The chemical problem at this site was one of mixed surfaces. A binder had to pair with a β-strand whose backbone could accept a partner, cover greasy side chains beside it, and also satisfy charged residues scattered among them. Greasy surface rewards close-fitting hydrophobic groups, while charges need partners of opposite sign.

The target was a CueP family metal-binding protein from the Terrabacteria group, possibly one domain of it. The binder was a minibinder of 87 residues with two strands and two helices. Nothing described here was made or tested in a laboratory: the structures and the effects on binding are all computed predictions.

Target sequence: MAQELLAVHDLAALDVREVIARLEATALVDRPDDLLASVEPDTLVLRDARGREGRLPLPDDAVYVSIAPFRDQTHECHFHSLTTCVGELADTEVRVTLTTDDGSIVVDETRRTQDNGFVGVWV

Starting binder sequence: MWLARLYLPRIRGYPFLFAFFYREGEDVSDEEVRRRVEAGFEALVAALDRAPNPPSPRERREIERRLRRRQRRVLALLLAEARRRRQ

In silico complex, binder last:
């Protein structure tokens, strides 16, 4: 089922990381209105308007984290929609640091939010 | 430029994301840091009920206890950062 949904949206040639990158980078005006693409901790979940569902496993050695500046809210790791979420600040520089439980920094990079106001990081 | 401090605790198989945002040069008070951290971790606890496989009430209480310990560590790190930035 996942491959059929990808094919409808011209994504069938892409691996799961590439699908995520393509959908996150899609301008708001160009987003498909008949596809829900939700990133869960270990799965990309695709649903269409007819209720068909496809699941693609994510790499088991990395987590996709998508963030939007100006949100004073925690982002649930279970639910980032690549096709419906909108952040306030498109095309905006963000220095992203990821800190482990002991205070060590394991990610430190400067990125730019996409048209949707988010920037995704694989950690 | 915006700064994002991310923390990804994984507790009893449940992944969490806590993010703290501020502008470069922003003077964030200790009270504001405490308020944001408290609100964020309250939201993480509430989000457990929306997980695809929600924990049992007993497991939920254990996860909440561990989240509160993590909250204290994150708060300490963010307070130290905020104080350094005000110097």
């Amino acid at each position: 089922m996942a491959q059929e949904l990808l094919a409808v949206h011209d994504l069938a040639a892409l691996d799961v990381r590439e699908v995520i990158a393509r959908l996150e980078a899609t301008a708001l005006v160009d987003r498909p209105d008949d596809l829900l693409a939700s990133v869960e901790p270990d799965t990309l979940v695709l649903r269409d308007a007819r209720g068909r569902e496809g699941r693609l496993p994510l790499p088991d050695d990395a987590v996709y984290v998508s963030i939007a500046p100006f949100r004073d809210q925690t982002h649930e790791c279970h639910f980032h929609s690549l096709t419906t979420c909108v952040g306030e600040l498109a095309d905006t520089e963000v220095r992203v640091t990821l800190t482990t439980d002991d205070g060590s920094i394991v990610v430190d990079e400067t990125r730019r939010t996409q048209d949707n106001g988010f920037v995704g990081v694989w950690v | 430029m915006w700064l994002a401090r991310l923390y990804l605790p994984r507790i009893r198989g449940y992944p969490f994301l806590f993010a703290f945002f501020y502008r470069e040069g922003e003077d964030v008070s200790d009270e504001e840091v405490r308020r944001r951290v408290e609100a964020g971790f309250e939201a993480l606890v509430a989000a457990l009920d929306r997980a695809p496989n929600p924990p049992s009430p007993r497991e939920r209480r254990e996860i909440e206890r561990r989240l509160r310990r993590r909250q204290r560590r994150v708060l300490a790190l963010l307070l130290a950062e905020a104080r350094r930035r005000r110097q």

In the starting model, the binder's first strand ran along target residues Glu93 to Thr99, sharing backbone hydrogen bonds with them. Binder Trp2, Leu6 and Phe21 covered the greasy surface around target Ile67, Pro69, Phe70, Val96 and Leu98. On the second helix, binder Arg70 formed a salt bridge with target Asp101. This design was the first baseline, and each step below was compared with the baseline of its moment.

The first step put valine in place of Leu6 and tyrosine in place of Phe21. Predicted affinity decreased greatly, and the baseline stayed as it was. Leu6, on the first strand, had covered target Ile67, Val96 and Leu98; Val6 kept the backbone hydrogen bonds with Thr97 and Thr99 but reached only Leu98. Tyr21, on the second strand, held Phe21's contacts with Ile67, Ala68 and Pro69, and added Phe70 and a hydrogen bond to the backbone of Ala68. The shorter Val6 probably left greasy surface uncovered, though the two edits were not separated.

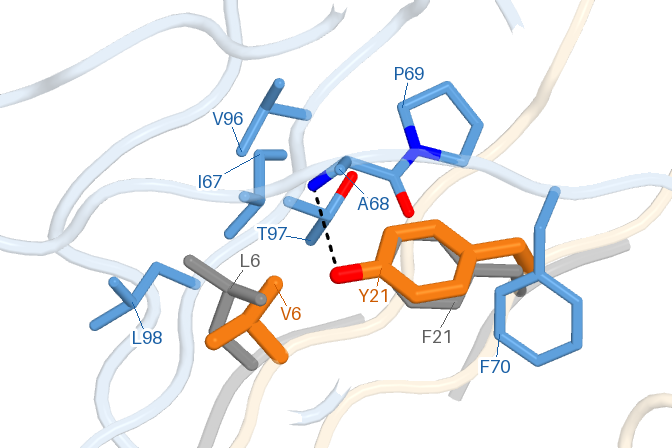
Close-up of valine in place of Leu6 and tyrosine in place of Phe21, with the old side chains in gray, the new ones in orange and target residues including Ile67, Ala68, Val96 and Leu98 in blue. These views use one predicted model apiece and draw its polar contacts as dashes; the text counts only contacts that most of the models share.

The next step put aspartate in place of Leu3 and tyrosine in place of Pro9, both on the first strand. The pair was predicted to improve binding, and both edits were carried into the new baseline. Leu3 had lain against target Arg95; Asp3 made only light contact with Arg95 and Thr97. Pro9 had touched nothing steadily, and Tyr9 just reached Asp101. Nearby, binder Leu8 gained backbone hydrogen bonding with Thr99, and the backbone of Arg10 bonded to Asp101, while Arg5 lost its contacts with Thr97 and Leu8 left Val65. Proline suits a paired strand poorly, so its removal may have helped, but the edits were tested only together.

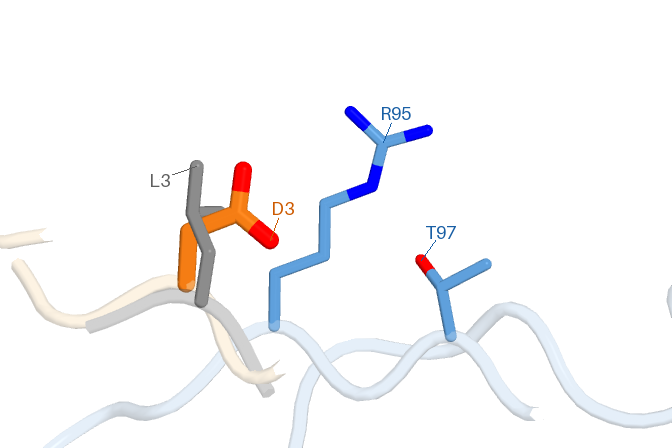
Close-up of aspartate in place of Leu3, with target Arg95 and Thr97.

Four edits followed: histidine in place of Leu8, tyrosine in place of Arg36, leucine in place of Ala47 and glutamate in place of Arg70. Together they were predicted to impair binding severely, and none was kept. In the baseline, Leu8 covered target Leu98 and shared backbone hydrogen bonds with Thr99 and Asp101. Arg70 had its salt bridge with Asp101 and a hydrogen bond to the backbone of Thr100. Ala47 made slight contact with His78, and Arg36 none that lasted. The new complex could not be modelled reliably, so its contacts cannot be read. One plausible factor was Glu70, whose negative charge would have repelled Asp101.

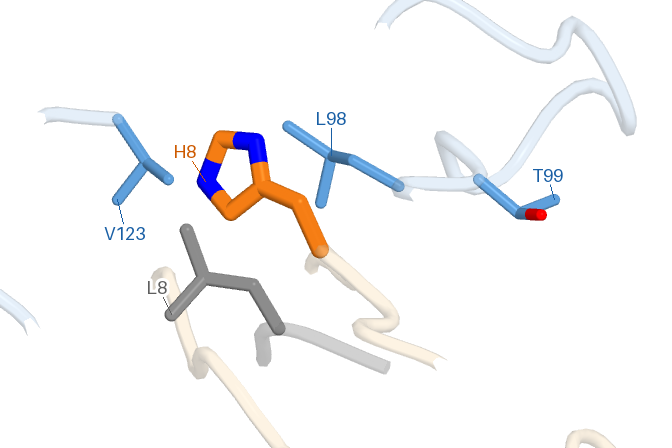
Close-up of histidine in place of Leu8, with target Leu98, Thr99 and Val123.

Next came tyrosine in place of Trp2, phenylalanine in place of Arg5, serine in place of Leu8 and lysine in place of Glu32. Predicted affinity fell a long way, and the baseline stood. Tyr2 kept target Pro69, Leu89 and Val94 and its backbone bonds with Glu93 and Arg95, but exchanged Phe70 for Thr92. Ser8 kept its backbone bonds and lost Leu98. Phe5 met Thr97 as lightly as Arg5 had, and position 32 touched nothing steadily in either form. The binder also shifted on the target, and its Arg73 gained a hydrogen bond to the backbone of Asp101. Small, polar Ser8 was probably a poor cover for Leu98, though it was one edit among four.

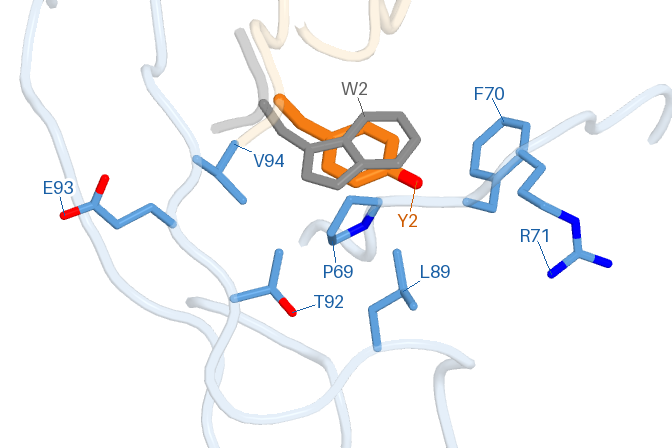
Close-up of tyrosine in place of Trp2, with target residues including Pro69, Phe70, Leu89 and Val94.

This step put phenylalanine in place of Leu8 and glutamate in place of Arg36. Predicted affinity was essentially unchanged, so neither edit was adopted. Phe8 moved from target Leu98 to Val63 and kept its backbone bonds with Thr99 and Asp101; position 36, on the first helix, stayed clear of the target. Met1 gained Val94 and Thr110, and Trp2 gained Thr92 but lost its backbone bond with Glu93. Since phenylalanine is also hydrophobic, it may have served much as leucine did.

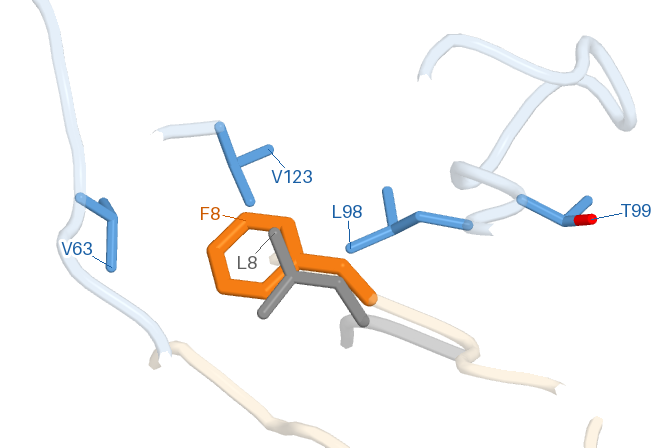
Close-up of phenylalanine in place of Leu8, with target Val63, Leu98, Thr99 and Val123.

Isoleucine then went in place of Met1, asparagine in place of Leu8, methionine in place of Pro15 and leucine in place of Arg36. The set was predicted to impair binding strongly, and it was dropped. Ile1 stayed on target Glu93 but traded Arg95 for Val94. Asn8 kept its backbone bonds and lost Leu98. On the second strand, Met15 gave up Pro41, kept Val63 and gained a backbone hydrogen bond to His78, while Leu36 found a new contact with Asp72. The new contacts evidently did not compensate; polar Asn8 in a greasy spot is a likely contributor.

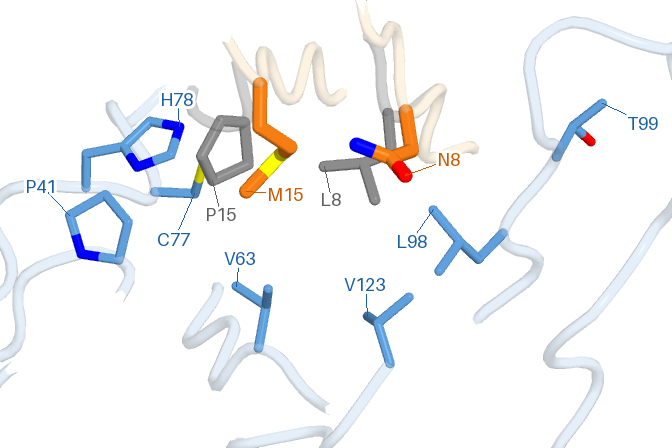
Close-up of asparagine in place of Leu8 and methionine in place of Pro15, with target residues including Pro41, Val63, His78 and Leu98.

The following step combined glutamate in place of Leu6, glutamine in place of Leu8, isoleucine in place of Pro15 and arginine in place of Glu32. Predicted affinity decreased greatly, and the baseline was retained. Leu6 had been covering target Ile67, Val96 and Leu98, Leu8 had covered Leu98, and Pro15 had touched Pro41 and Val63; Glu32 had no steady contact. No trustworthy complex came out of the modelling, so the new contacts are unknown. A charged Glu6 among those greasy side chains would be expected to be costly.

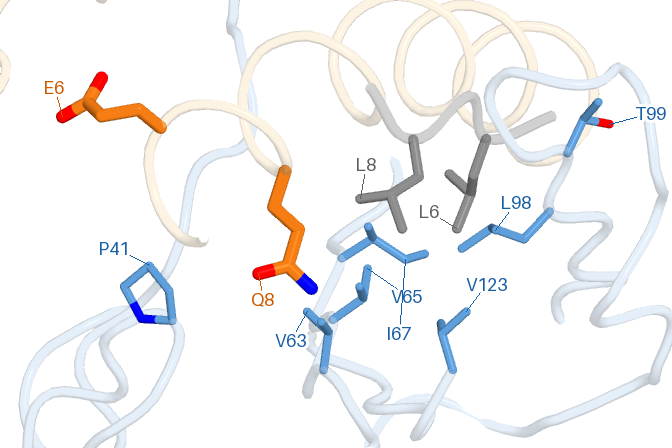
Close-up of glutamine in place of Leu8 and glutamate in place of Leu6, laid onto the earlier design's pose, with target residues including Val65, Ile67 and Leu98.

Two edits came next: threonine in place of Asp3 and methionine in place of Phe21. Binding was predicted to be impaired, clearly but not drastically, and Asp3 and Phe21 remained. Thr3 still grazed target Arg95 but no longer Thr97, and Met21 held Ile67 and Ala68 but lost Pro69. Binder Arg5 regained a hydrogen bond and close contact with Thr97, yet sat near Arg95, another positive charge. With the negative Asp3 gone, the charge balance around Arg95 was probably less favorable.

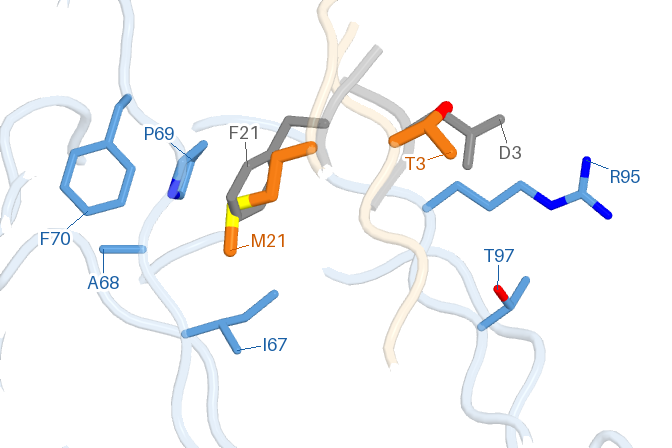
Close-up of methionine in place of Phe21 and threonine in place of Asp3, with target residues including Ile67, Pro69, Arg95 and Thr97.

Phenylalanine in place of Leu6 was then paired with asparagine in place of Ala39. Predicted affinity dropped sharply, and the baseline did not move. Phe6 touched the same target residues as Leu6, namely Ile67, Val96 and Leu98, with the same backbone bonds to Thr97 and Thr99. Position 39, on the first helix, had no steady contact before or after. The contacts therefore do not explain the loss.

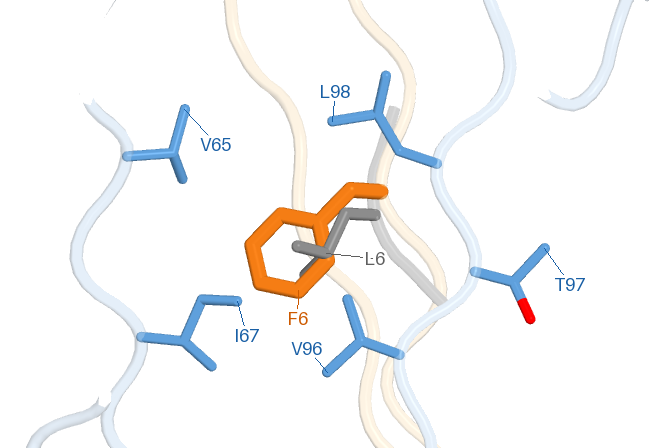
Close-up of phenylalanine in place of Leu6, with target residues including Val65, Ile67, Val96 and Leu98.

Another set of four put isoleucine in place of Pro15, lysine in place of Arg70, glutamate in place of Gln71 and alanine in place of Leu77. Predicted affinity increased, and all four edits entered the new baseline. Ile15 lost target Pro41 and only skimmed Val63. Lys70 kept the salt bridge with Asp101 but not the hydrogen bond to the backbone of Thr100. Positions 71 and 77, also on the second helix, had no steady contact in either form. At the strand's start, Met1 gained Val94 and Thr110, and Trp2 gained Thr92 while losing its backbone bond with Glu93. Lysine preserved the positive charge facing Asp101, but the contacts do not show where the gain came from.

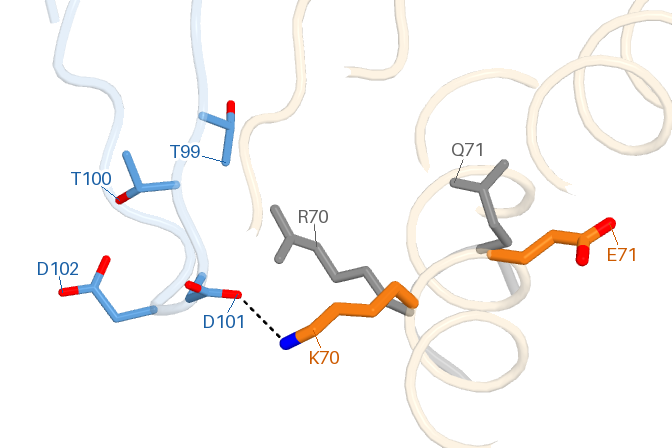
Close-up of lysine in place of Arg70 and glutamate in place of Gln71, with target Thr99, Thr100, Asp101 and Asp102.

Against this baseline, valine went in place of Tyr9 and valine in place of Phe21. The two were predicted to impair binding severely, and neither was kept. Tyr9 now lay firmly against target Asp101, which Val9 scarcely reached. Phe21 had covered Ile67, Ala68, Pro69 and Phe70; Val21 kept only Pro69. Leu8 gained backbone bonding with Asp101. The smaller side chains probably covered too little of the target.

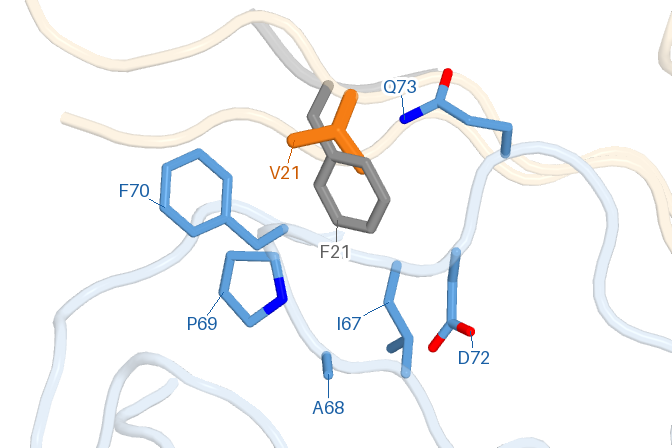
Close-up of valine in place of Phe21, with target residues including Ile67, Ala68, Pro69 and Phe70.

Phenylalanine returned in place of Leu6, this time with tyrosine in place of Arg50. Again predicted affinity decreased greatly, and the baseline held. Phe6 kept every contact of Leu6 and added target Val65, and Tyr50, on the first helix, still met His78. Elsewhere, Leu8 gained a backbone bond with Asp101 but lost Val123, and Phe21 lost Phe70. The bulkier Phe6 may have disturbed its neighbors, although the contacts alone do not prove it.

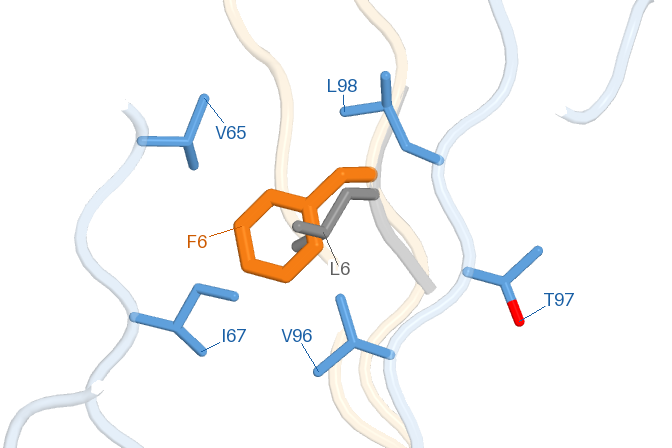
Close-up of phenylalanine in place of Leu6, with target residues including Val65, Ile67, Val96 and Leu98.

Leucine in place of Tyr7 was joined by tyrosine in place of Phe21. The outcome was a large predicted loss of affinity, and both edits were discarded. Tyr7 had rested on target Thr99, which Leu7 met only lightly. Tyr21 kept Ala68, Pro69 and Phe70 but lost Ile67. Trp2 gained a backbone bond with Glu93, but Met1 lost Val94, Arg95 and Thr110, and binder Arg23 came near the equally positive target Arg71. Tyrosine's added polarity may have suited the greasy patch less well than phenylalanine.

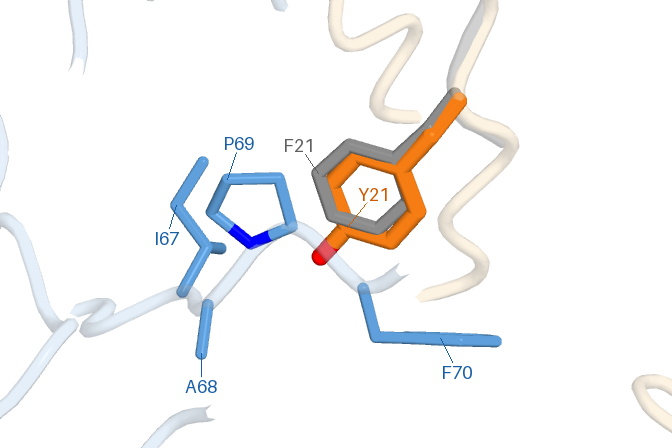
Close-up of tyrosine in place of Phe21, with target Ile67, Ala68, Pro69 and Phe70.

Here tryptophan went in place of Tyr9 and valine in place of Leu17. The pair was predicted to impair binding, by a plain margin, and the baseline was unchanged. Trp9 still lay on target Asp101 and Val17, on the second strand, still on Val65. The differences lay elsewhere: Trp2 gained a backbone bond with Glu93 and Leu8 gained Val63, but Met1 lost Val94, Arg95 and Thr110, and Arg23 again approached Arg71. The edited positions' own contacts do not account for the loss.

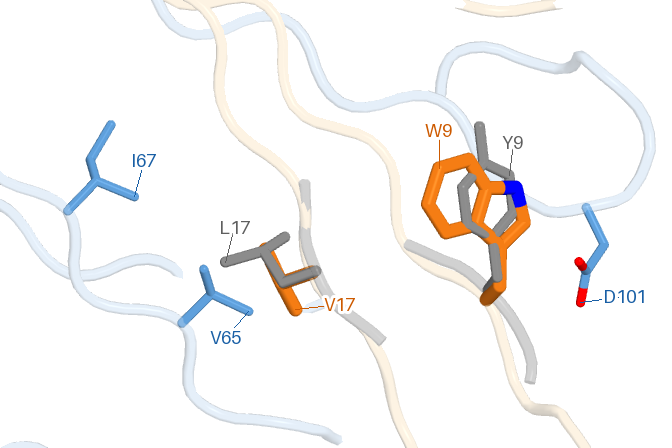
Close-up of valine in place of Leu17 and tryptophan in place of Tyr9, with target Val65, Ile67 and Asp101.

Tyrosine in place of Leu6, phenylalanine in place of Tyr9, glycine in place of Phe21 and glutamine in place of Arg23 were tried together. Predicted affinity collapsed, and none was carried forward. Tyr6 and Phe9 kept the contacts of the residues they replaced. Gly21 lost all of Phe21's, and Gln23 lost Arg23's hold on target Arg71, including a hydrogen bond to its backbone. Arg5 gained Thr97, Leu8 a backbone bond with Asp101 and Ile15 contact with Pro41, while Met1 lost Val94 and Thr110 and Trp2 lost Thr92. Glycine has no side chain to cover the greasy patch, which probably mattered.

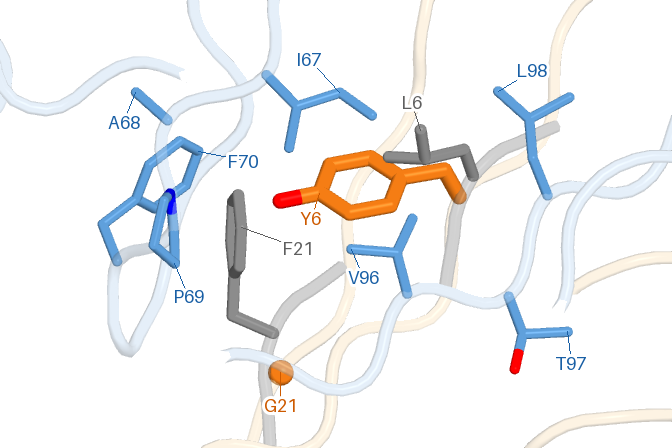
Close-up of tyrosine in place of Leu6 and glycine in place of Phe21, with target residues including Ile67, Pro69, Phe70 and Val96.

Glycine in place of Tyr9 came with arginine in place of Glu26. Predicted affinity decreased, plainly rather than drastically, and the baseline remained. Gly9 hardly met target Asp101, and Arg26, in a loop, lost Glu26's salt bridge with Arg71. Trp2 gained a backbone bond with Glu93, and Leu8 gained contact with Leu98 and a backbone bond with Asp101; Trp2 lost Thr92, Phe21 lost Phe70, and Arg23 lost its hydrogen bond to Arg71's backbone. Reversing the charge opposite Arg71 was probably unfavorable, but the share of each edit is unknown.

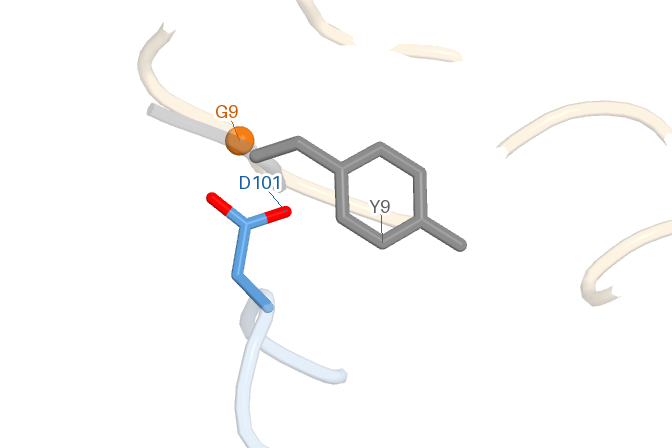
Close-up of glycine in place of Tyr9, with target Asp101.

Asparagine in place of Met1, phenylalanine in place of Trp2, isoleucine in place of Ala4 and arginine in place of Tyr9 made up this step. They were predicted to impair binding severely, and the baseline was left intact. Asn1 made a hydrogen bond to target Glu93 but lost Val94, Arg95 and Thr110. Phe2 kept Pro69, Leu89 and Thr92, lost Phe70, Arg71 and Val94, and gained a backbone bond with Glu93. Ile4 added Val94, Arg9 added a salt bridge with Asp101, and Arg5 gained Thr97. Leu8 lost Val123 and its backbone bond with Thr99, and Arg10 lost its backbone bond to Asp101. The smaller Phe2 probably covered less of the target than tryptophan, and the new polar contacts did not make up the difference.

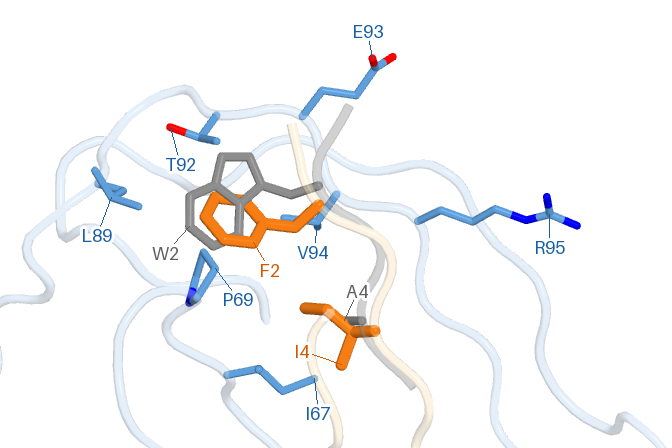
Close-up of phenylalanine in place of Trp2 and isoleucine in place of Ala4, with target residues including Pro69, Leu89, Glu93 and Val94.

That was the last step. The best design overall was therefore the baseline carrying Asp3, Tyr9, Ile15, Lys70, Glu71 and Ala77, and its predicted affinity was much higher than the starting design's.

Best design sequence: MWDARLYLYRIRGYIFLFAFFYREGEDVSDEEVRRRVEAGFEALVAALDRAPNPPSPRERREIERRLRRKERRVLAALLAEARRRRQ

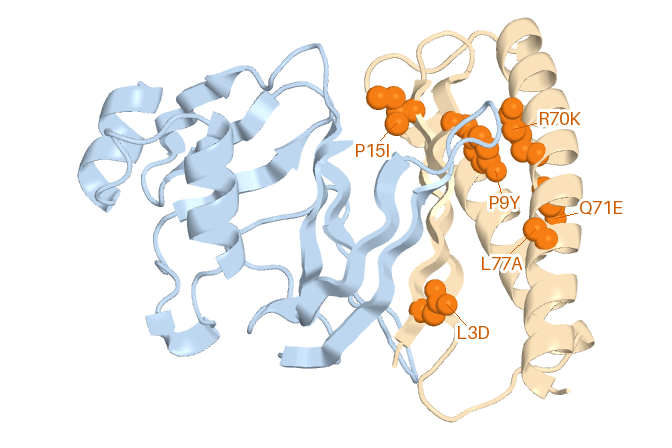
The whole final complex, with the target in pale blue, the binder in pale orange and the side chains that differ from the start as orange spheres.

For this target, the predictions favored a first strand that paired with Glu93 to Thr99 while its side chains covered the greasy surface. Leucine was favored at position 6: valine, glutamate, phenylalanine and tyrosine all appeared in steps with large predicted losses, even where the contacts survived. Phenylalanine was favored at position 21, where tyrosine, methionine, valine and glycine all accompanied losses. Tryptophan at position 2 outlasted tyrosine and phenylalanine. Position 8 seemed to need a hydrophobic side chain, as phenylalanine roughly matched leucine while every set with a polar residue there did badly.

Charge mattered around these positions. The predictions favored a positive residue at position 70 facing target Asp101, and were consistent with a negative one at position 3 near Arg95 and at position 26 beside Arg71. Tyrosine was favored at position 9, although Trp9 and Phe9 also kept contact with Asp101. The edits to avoid were polar or charged groups against the greasy patch, undersized side chains at positions 2, 6 and 21, and charges facing their own kind. Since every step combined edits, these remain well-supported leanings within the predictions, not proven effects of single residues.